# Design review: an antibody Fv against a bacterial glyoxalase

The starting design was an antibody Fv lying across strands and loops of a bacterial glyoxalase. Every structure and effect on binding described here was computed rather than measured.

Target sequence: MMKIDHVAIIVDDPEAAAKWYIEKFGAELIYADSTWAFIEFENVKLAFVVKGQHPTHLAFETTQFAEDDRVKKHRDGSESVYRRDPWGNFYELIRYNE

Starting design, numbered sequentially along each chain: VH: EVQLVESGGGLVQPGKSLKLSCEASGFNIIHLDLHWVRQAPGRGLESVAYIGEVASDTKYADAVKGRFTVSRDNAKNLLFLQMNILKSEDTAMYYCAREIYNVLYWGQGTMVTVSS VL: DIQMTQSPSSLPASLGDRVTINCQASQDIRDNLNWYQQKPGKAPKLLIYYADFLEDGVPSRFSGSGSGRDSSFTISSLESEDIGSYYCQQGQESLVTFGPGTKLEIK

A model of the two together, with the target as the first chain:
Amino acid sequence: MMKIDHVAIIVDDPEAAAKWYIEKFGAELIYADSTWAFIEFENVKLAFVVKGQHPTHLAFETTQFAEDDRVKKHRDGSESVYRRDPWGNFYELIRYNE
Amino acid sequence: EVQLVESGGGLVQPGKSLKLSCEASGFNIIHLDLHWVRQAPGRGLESVAYIGEVASDTKYADAVKGRFTVSRDNAKNLLFLQMNILKSEDTAMYYCAREIYNVLYWGQGTMVTVSS
Amino acid sequence: DIQMTQSPSSLPASLGDRVTINCQASQDIRDNLNWYQQKPGKAPKLLIYYADFLEDGVPSRFSGSGSGRDSSFTISSLESEDIGSYYCQQGQESLVTFGPGTKLEIK
Repeated sequence: MMKIDHVAIIVDDPEAAAKWYIEKFGAELIYADSTWAFIEFENVKLAFVVKGQHPTHLAFETTQFAEDDRVKKHRDGSESVYRRDPWGNFYELIRYNE
Repeated sequence: EVQLVESGGGLVQPGKSLKLSCEASGFNIIHLDLHWVRQAPGRGLESVAYIGEVASDTKYADAVKGRFTVSRDNAKNLLFLQMNILKSEDTAMYYCAREIYNVLYWGQGTMVTVSS
Repeated sequence: DIQMTQSPSSLPASLGDRVTINCQASQDIRDNLNWYQQKPGKAPKLLIYYADFLEDGVPSRFSGSGSGRDSSFTISSLESEDIGSYYCQQGQESLVTFGPGTKLEIK
């Protein structure tokens, strides 16, 4: 059974959206700038992104990638593979190395 | 809104150097993989260089290895291509591109002409 | 490097025709295949991503299909504004590669 790591949604003001969700529902701020914000609830993380930088997506935590996967490295040391489901929605497989 | 604007192209003699810039607006490059792609006049598209979110993660086409260097300045939202030891076959329109989940979105290009 | 081929290289067609362009990769790229249109003097424009998804704002007469090594791109009814060059591109590797292009002309 895989764990949902985060949900990303598109907003026009990620910093304002992060503040609004923290005030409304409670969460911890992980990171925010004018184009990307990331907050953590008890059970899941929520990302806010501007249109044109990242699509909406679900991210699932994994420990393994396929041998032929294109693995993308992130600045925080995590690694990702991006795919789409049969209905055209993007999803991410993410591995943390901490 | 979301834009990529290349600059720094021009006429240059063989053996000389040129540095291209790409300025991003409407998004932060710090979160993205980035590309340089070129197109010689009347020819198809050819990848030149790739730089990952982690700036040390770079790849180059064989034709430019050892001569070209891609770099990024995340604080200024700039992507660069340093082109050394230019050859006539490097004559092309140079595009920068941002990558969204393995898909490229393009700037307008800057023309580089290498001629004596 | 993943090599991409594309056929035909030149495609004269009449208005209203159904046209198909084929693309082949040298190895399995799953659905990591994108299609771009380039009009003379312009930057390439994304039409189809992940083999068969239509980019926002692209007319529904454009479509794509395929997976593995073989992909195709179709215009269901050719319009005069569709003149230009069409390129497939693999996204399976960091250093992406393109098909050699198809020049679409109205005859």

At the centre, heavy-chain Tyr101 rested against the target's His54, Pro55, His57, Tyr82 and Phe90. Heavy-chain Asp33, Glu53 and Glu99 faced a basic stretch of the target from Arg70 to Arg75, while heavy-chain Asn28 and His31 hydrogen-bonded to target Asp33. Light-chain aromatic and acidic residues gathered around target Arg84. Below, binder residues carry a chain name; all others belong to the target.

## The central patch and its borders

Candidate 1 combined heavy-chain N28D and Y101R with light-chain E93Q, and ranked lower than the start. The arginine kept only Pro55 from the tyrosine's partners, suggesting that a flexible, charged side chain covered this ring-rich patch poorly. The aspartate also lost the asparagine's hydrogen bonds to Asp33, Thr35 and Gln53, while light-chain position 93 stayed peripheral.

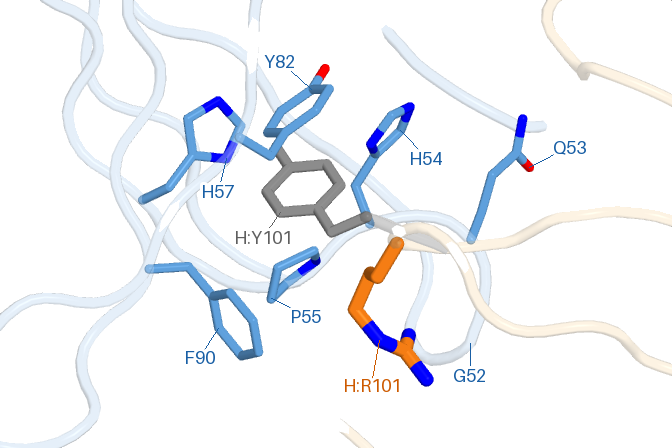
Heavy-chain Y101R, with the old side chain in gray, the new one in orange, and target residues including Pro55, Tyr82 and Phe90 in blue. Each close-up shows one of several predicted models, with close polar atoms joined by dashes; some don't hold up in repeat predictions, and the text doesn't count them.

Heavy-chain D33E and D57G with light-chain S94K made candidate 2, predicted to bind far more weakly than the start. The longer glutamate kept the Lys72 salt bridge and added Arg70, the lysine reached the Val71 backbone, and the glycine gave up only a glancing contact. However, heavy-chain His31 lost Tyr31 and Asp33, and heavy-chain Glu53 lost its bond to Arg75. Disturbing these neighbours may have outweighed the gains.

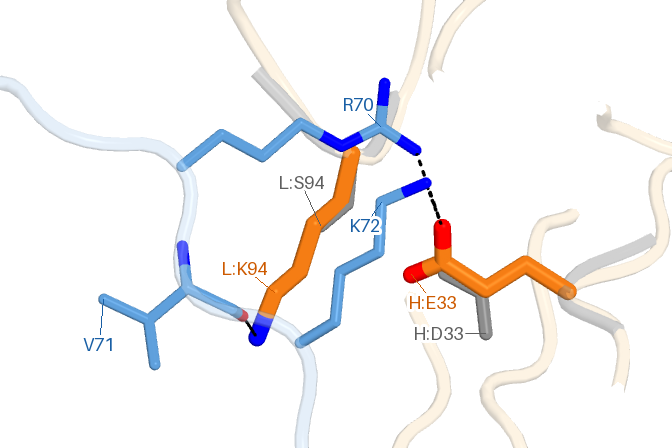
Heavy-chain D33E and light-chain S94K beside target Arg70, Val71 and Lys72.

Candidate 3, heavy-chain G26W with light-chain F53H and Q92H, ranked level with the start, which was retained. The histidine at light-chain 53 traded Trp87 packing for a hydrogen bond to Arg84, and the other histidine preserved the bond to the Asp68 backbone. The tryptophan, for all its bulk, only grazed the target.

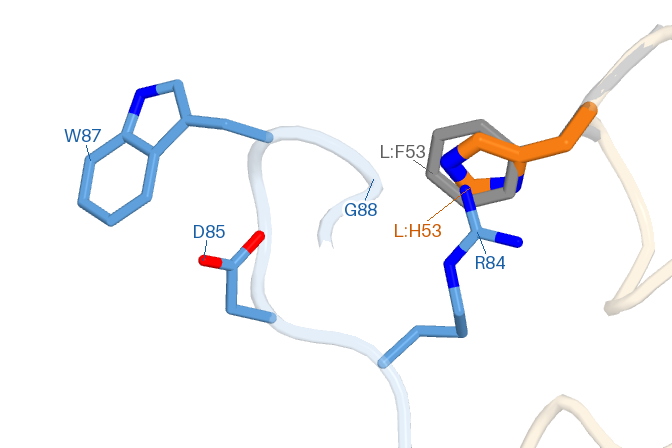
Light-chain F53H near target Arg84, Trp87 and Gly88.

Candidate 4 carried heavy-chain Y101F with light-chain N32Y and S94E; it ranked higher and became the running best. Phenylalanine kept the central packing without the hydrogen bond to His57, so the hydroxyl appeared dispensable. Light-chain Tyr32 bonded to the Tyr82 backbone, where the shorter asparagine had made no lasting contact, and the glutamate stayed marginal. Heavy-chain Glu53 also gained a salt bridge to Lys72. No single mutation could be credited.

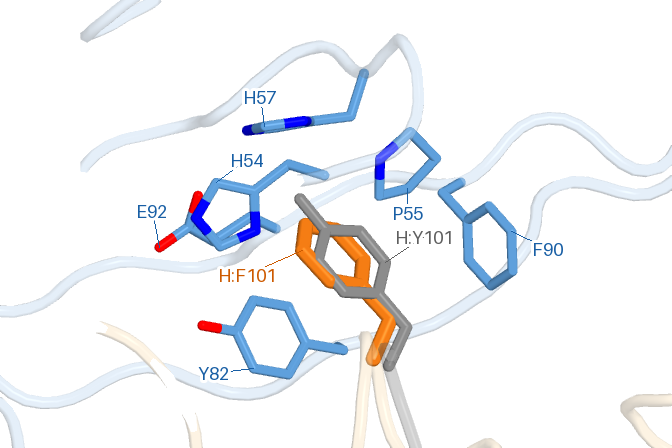
Heavy-chain Y101F among target His54, Pro55, His57, Tyr82 and Phe90.

Adding heavy-chain V103I and light-chain F53Y and E93S gave candidate 5, predicted to bind more tightly still and adopted as the running best. Isoleucine reached Phe90, which valine had not, plausibly extending the nonpolar centre. The tyrosine exchanged Trp87 packing for a hydrogen bond to the Asp85 backbone, and the serine kept a main-chain bond to Arg70.

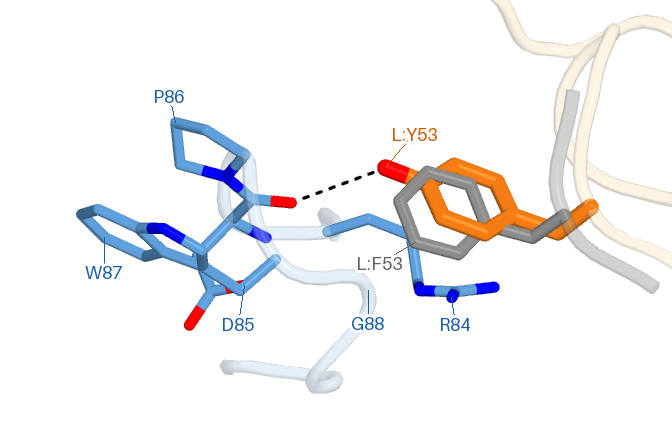
Light-chain F53Y beside target Arg84, Asp85 and Gly88.

With heavy-chain I100V and F101D and light-chain Y49R, candidate 6 ranked far below the running best. The aspartate bonded to His54 but abandoned Pro55, His57 and Phe90; placing a small charged group where a ring had packed was probably costly. The arginine also left Arg84 and Phe90 for the backbone of Gly52 and Gln53. Heavy-chain position 100 hardly engaged either way.

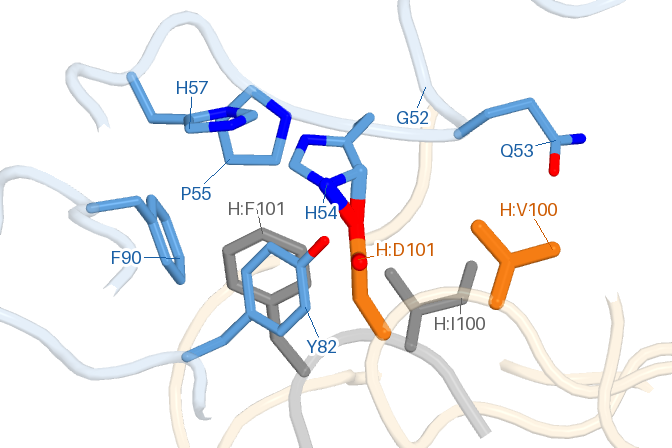
Heavy-chain F101D and I100V with target Gln53, His54, Tyr82 and Phe90.

## Around target Arg84

Candidate 7 introduced heavy-chain I30Q and D33R with light-chain Y50I, and predicted binding was far weaker. The arginine replaced salt bridges to Arg70 and Lys72 with a presumably repulsive positive charge near Arg70. The isoleucine held Arg84 but lost the tyrosine's contacts with Tyr82, Arg83 and Phe90, and the glutamine loosened packing against Arg75. Any of these could have contributed.

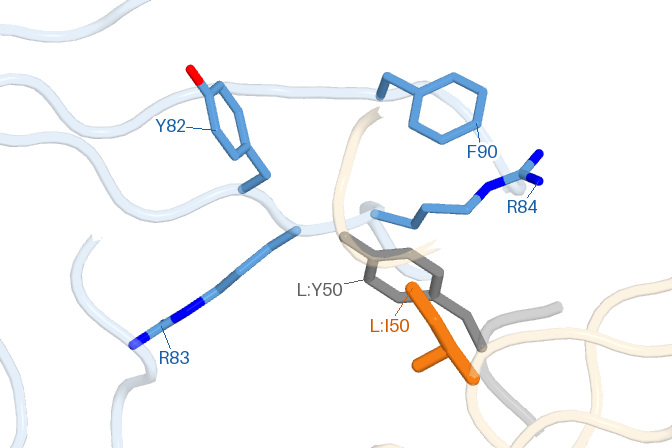
Light-chain Y50I against target Tyr82, Arg83, Arg84 and Phe90.

Light-chain Y53D and Q92A, in candidate 8, left the ranking essentially unchanged and were not kept. The aspartate formed a salt bridge with Arg84 in place of contacts with Asp85 and Gly88, while the alanine lost the bond to the Asp68 backbone. Gains and losses may have cancelled.

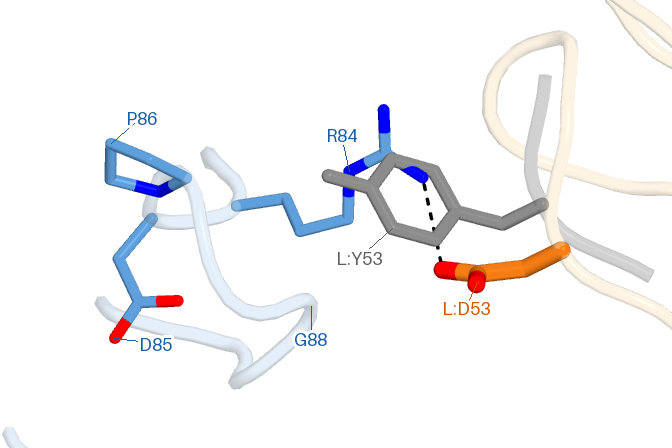
Light-chain Y53D near target Arg84, Asp85 and Gly88.

## The basic stretch and the interface margins

Candidate 9, with heavy-chain E53W, V54D and N102Q, ranked far lower than candidate 5. Tryptophan lay along Lys73, His74 and Arg75 and bonded to the Lys73 backbone, but lacked the glutamate's salt bridge to Lys72 and hydrogen bonds to His74 and Arg75. The aspartate lost the valine's Lys73 contact, while the glutamine stayed against Arg70.

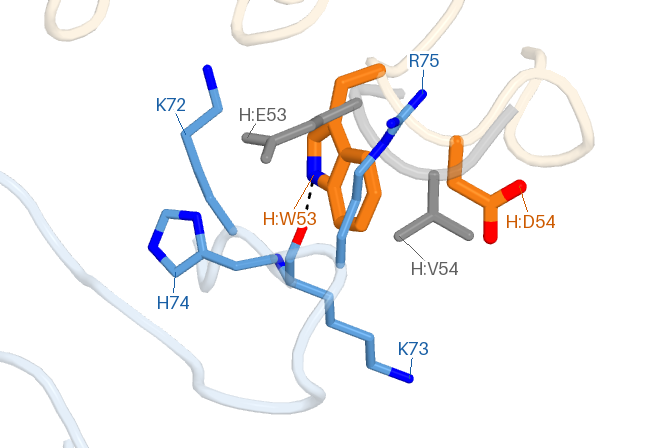
Heavy-chain E53W and V54D along target Lys72 to Arg75.

Heavy-chain L32W and D57E joined light-chain G91P in candidate 10, which was predicted to bind far more weakly. Slight contacts became tryptophan packing against Gln53 and His54 and a glutamate salt bridge to Lys73, and the proline kept a main-chain bond to Arg70. These contacts did not explain the drop, although elsewhere heavy-chain His31 and Glu53 lost their bonds to Lys72.

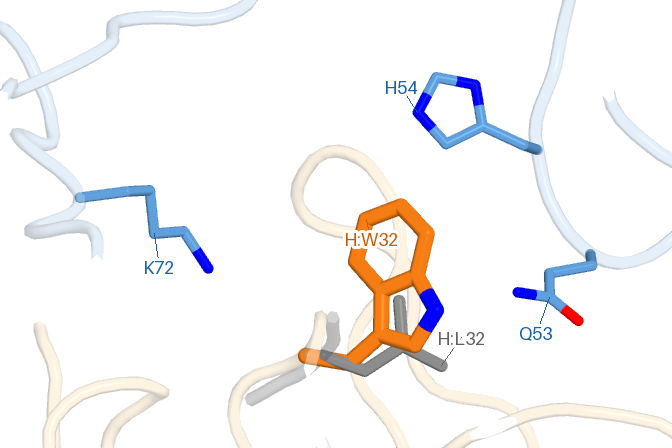
Heavy-chain L32W with target Gln53, His54 and Lys72.

Candidate 11 brought heavy-chain E53S, R98S and I100L, and fell far below the running best. At heavy-chain 53, serine hydrogen-bonded to Lys72 but had no charge and seemed too short to reach His74 and Arg75. Removing the arginine cost a bond to the Gly52 backbone, although the leucine now leaned against that residue.

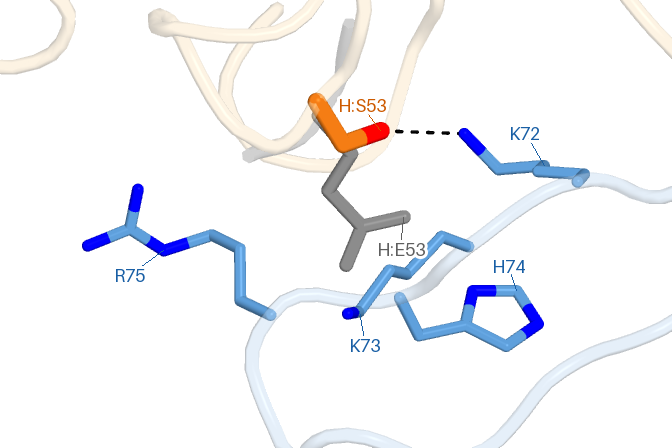
Heavy-chain E53S facing target Lys72, His74 and Arg75.

For candidate 12, heavy-chain E53I and N102T with light-chain Y53L, predicted binding was again much weaker. Isoleucine touched the glutamate's partners without making its polar bonds, and threonine nearly let go of Arg70. Leucine retained Arg84 and Gly88 but had no hydroxyl to offer the Asp85 backbone.

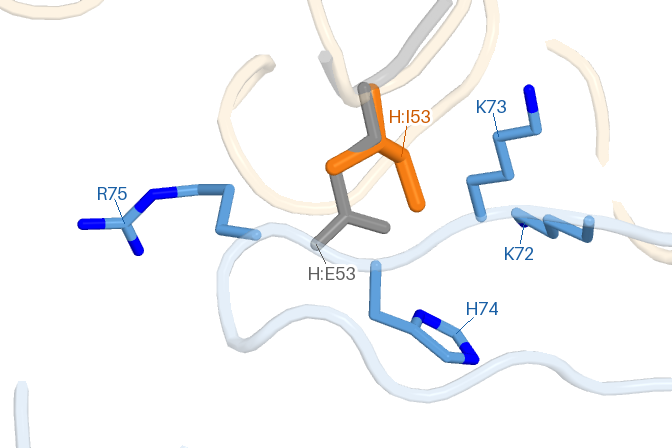
Heavy-chain E53I beside target Lys72, His74 and Arg75.

Candidate 13 paired light-chain Y53L with heavy-chain I103R and ranked about even with candidate 5, which stayed the running best. The arginine left Phe90 for the Gly52 backbone, while the leucine met Phe90 instead of Arg84, Asp85 and Gly88. Leucine's tolerance here suggested that the previous drop came mainly from the heavy-chain mutations.

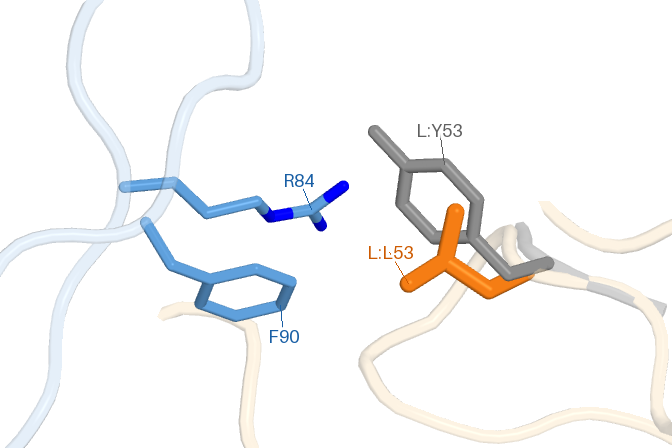
Light-chain Y53L near target Arg84 and Phe90, with the old binder laid onto the new pose.

Heavy-chain E53Y and N102Y with light-chain Y50D formed candidate 14, which ranked far lower. Both new tyrosines packed along the basic stretch and hydrogen-bonded to Tyr82, and the aspartate paired with Arg84. Yet the glutamate's polar network was gone, as was the light-chain ring's packing against Arg83 and Phe90. The new contacts were apparently poor substitutes.

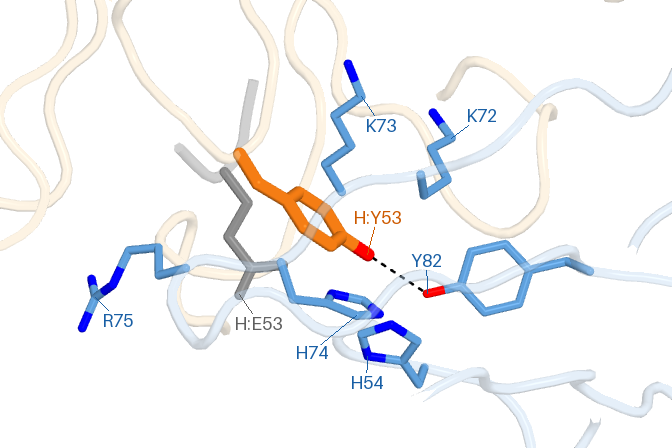
Heavy-chain E53Y with target Lys72, Lys73, His74 and Tyr82.

Candidate 15 combined heavy-chain V54Q with light-chain Y49D; predicted to bind more tightly, it became the running best. Glutamine replaced the valine's Lys73 packing with hydrogen bonds to the His74 and Arg75 backbone. Aspartate gave up the tyrosine's packing on Arg84 and Phe90 for a salt bridge with Arg84. Heavy-chain His31 also regained Tyr31 and Asp33. Both mutations plausibly suited their polar surroundings, but neither was tested alone.

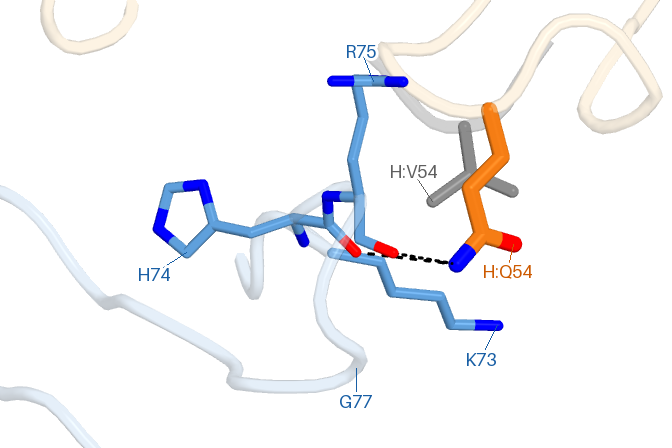
Heavy-chain V54Q beside target Lys73, His74 and Arg75.

## The whole interface

Candidate 15 was the overall best, ranking far above the start with a confidently predicted interface. It carried heavy-chain V54Q, Y101F and V103I, and light-chain N32Y, Y49D, F53Y, E93S and S94E.

Final design: VH: EVQLVESGGGLVQPGKSLKLSCEASGFNIIHLDLHWVRQAPGRGLESVAYIGEQASDTKYADAVKGRFTVSRDNAKNLLFLQMNILKSEDTAMYYCAREIFNILYWGQGTMVTVSS VL: DIQMTQSPSSLPASLGDRVTINCQASQDIRDYLNWYQQKPGKAPKLLIDYADYLEDGVPSRFSGSGSGRDSSFTISSLESEDIGSYYCQQGQSELVTFGPGTKLEIK

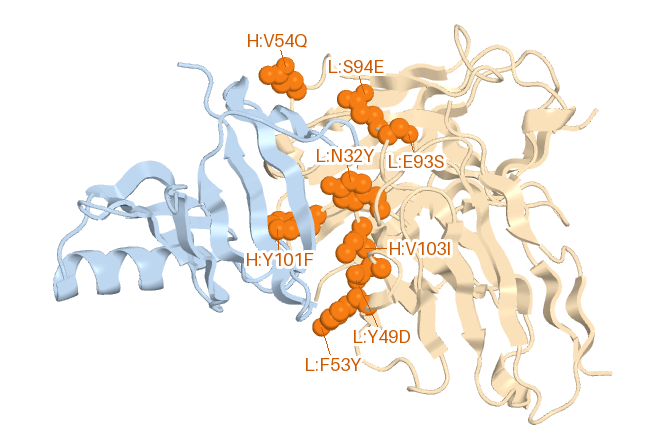
The final complex, with the target pale blue, the binder pale orange and side chains that differ from the start as orange spheres.

Because mutations always came in groups, preferences at single positions remained inferences. The predictions favored an aromatic ring at heavy-chain 101 on the central patch, with heavy-chain Ile103 and light-chain Tyr50 also covering Phe90. Along the basic stretch they favored acidic heavy-chain Asp33 and Glu53, with heavy-chain Gln54 bonding to the target backbone. Light-chain Tyr32 reaching Tyr82 and light-chain Asp49 pairing with Arg84 both accompanied gains, while light-chain 53 accepted varied side chains.

The predictions disfavored a charged residue at heavy-chain 101, a longer acid or a reversed charge at heavy-chain 33, and removal of the ring at light-chain 50. Every candidate that replaced heavy-chain Glu53, whether with a small, aliphatic or aromatic residue, ranked far lower, so the predictions favored preserving its polar bonds over adding bulk there.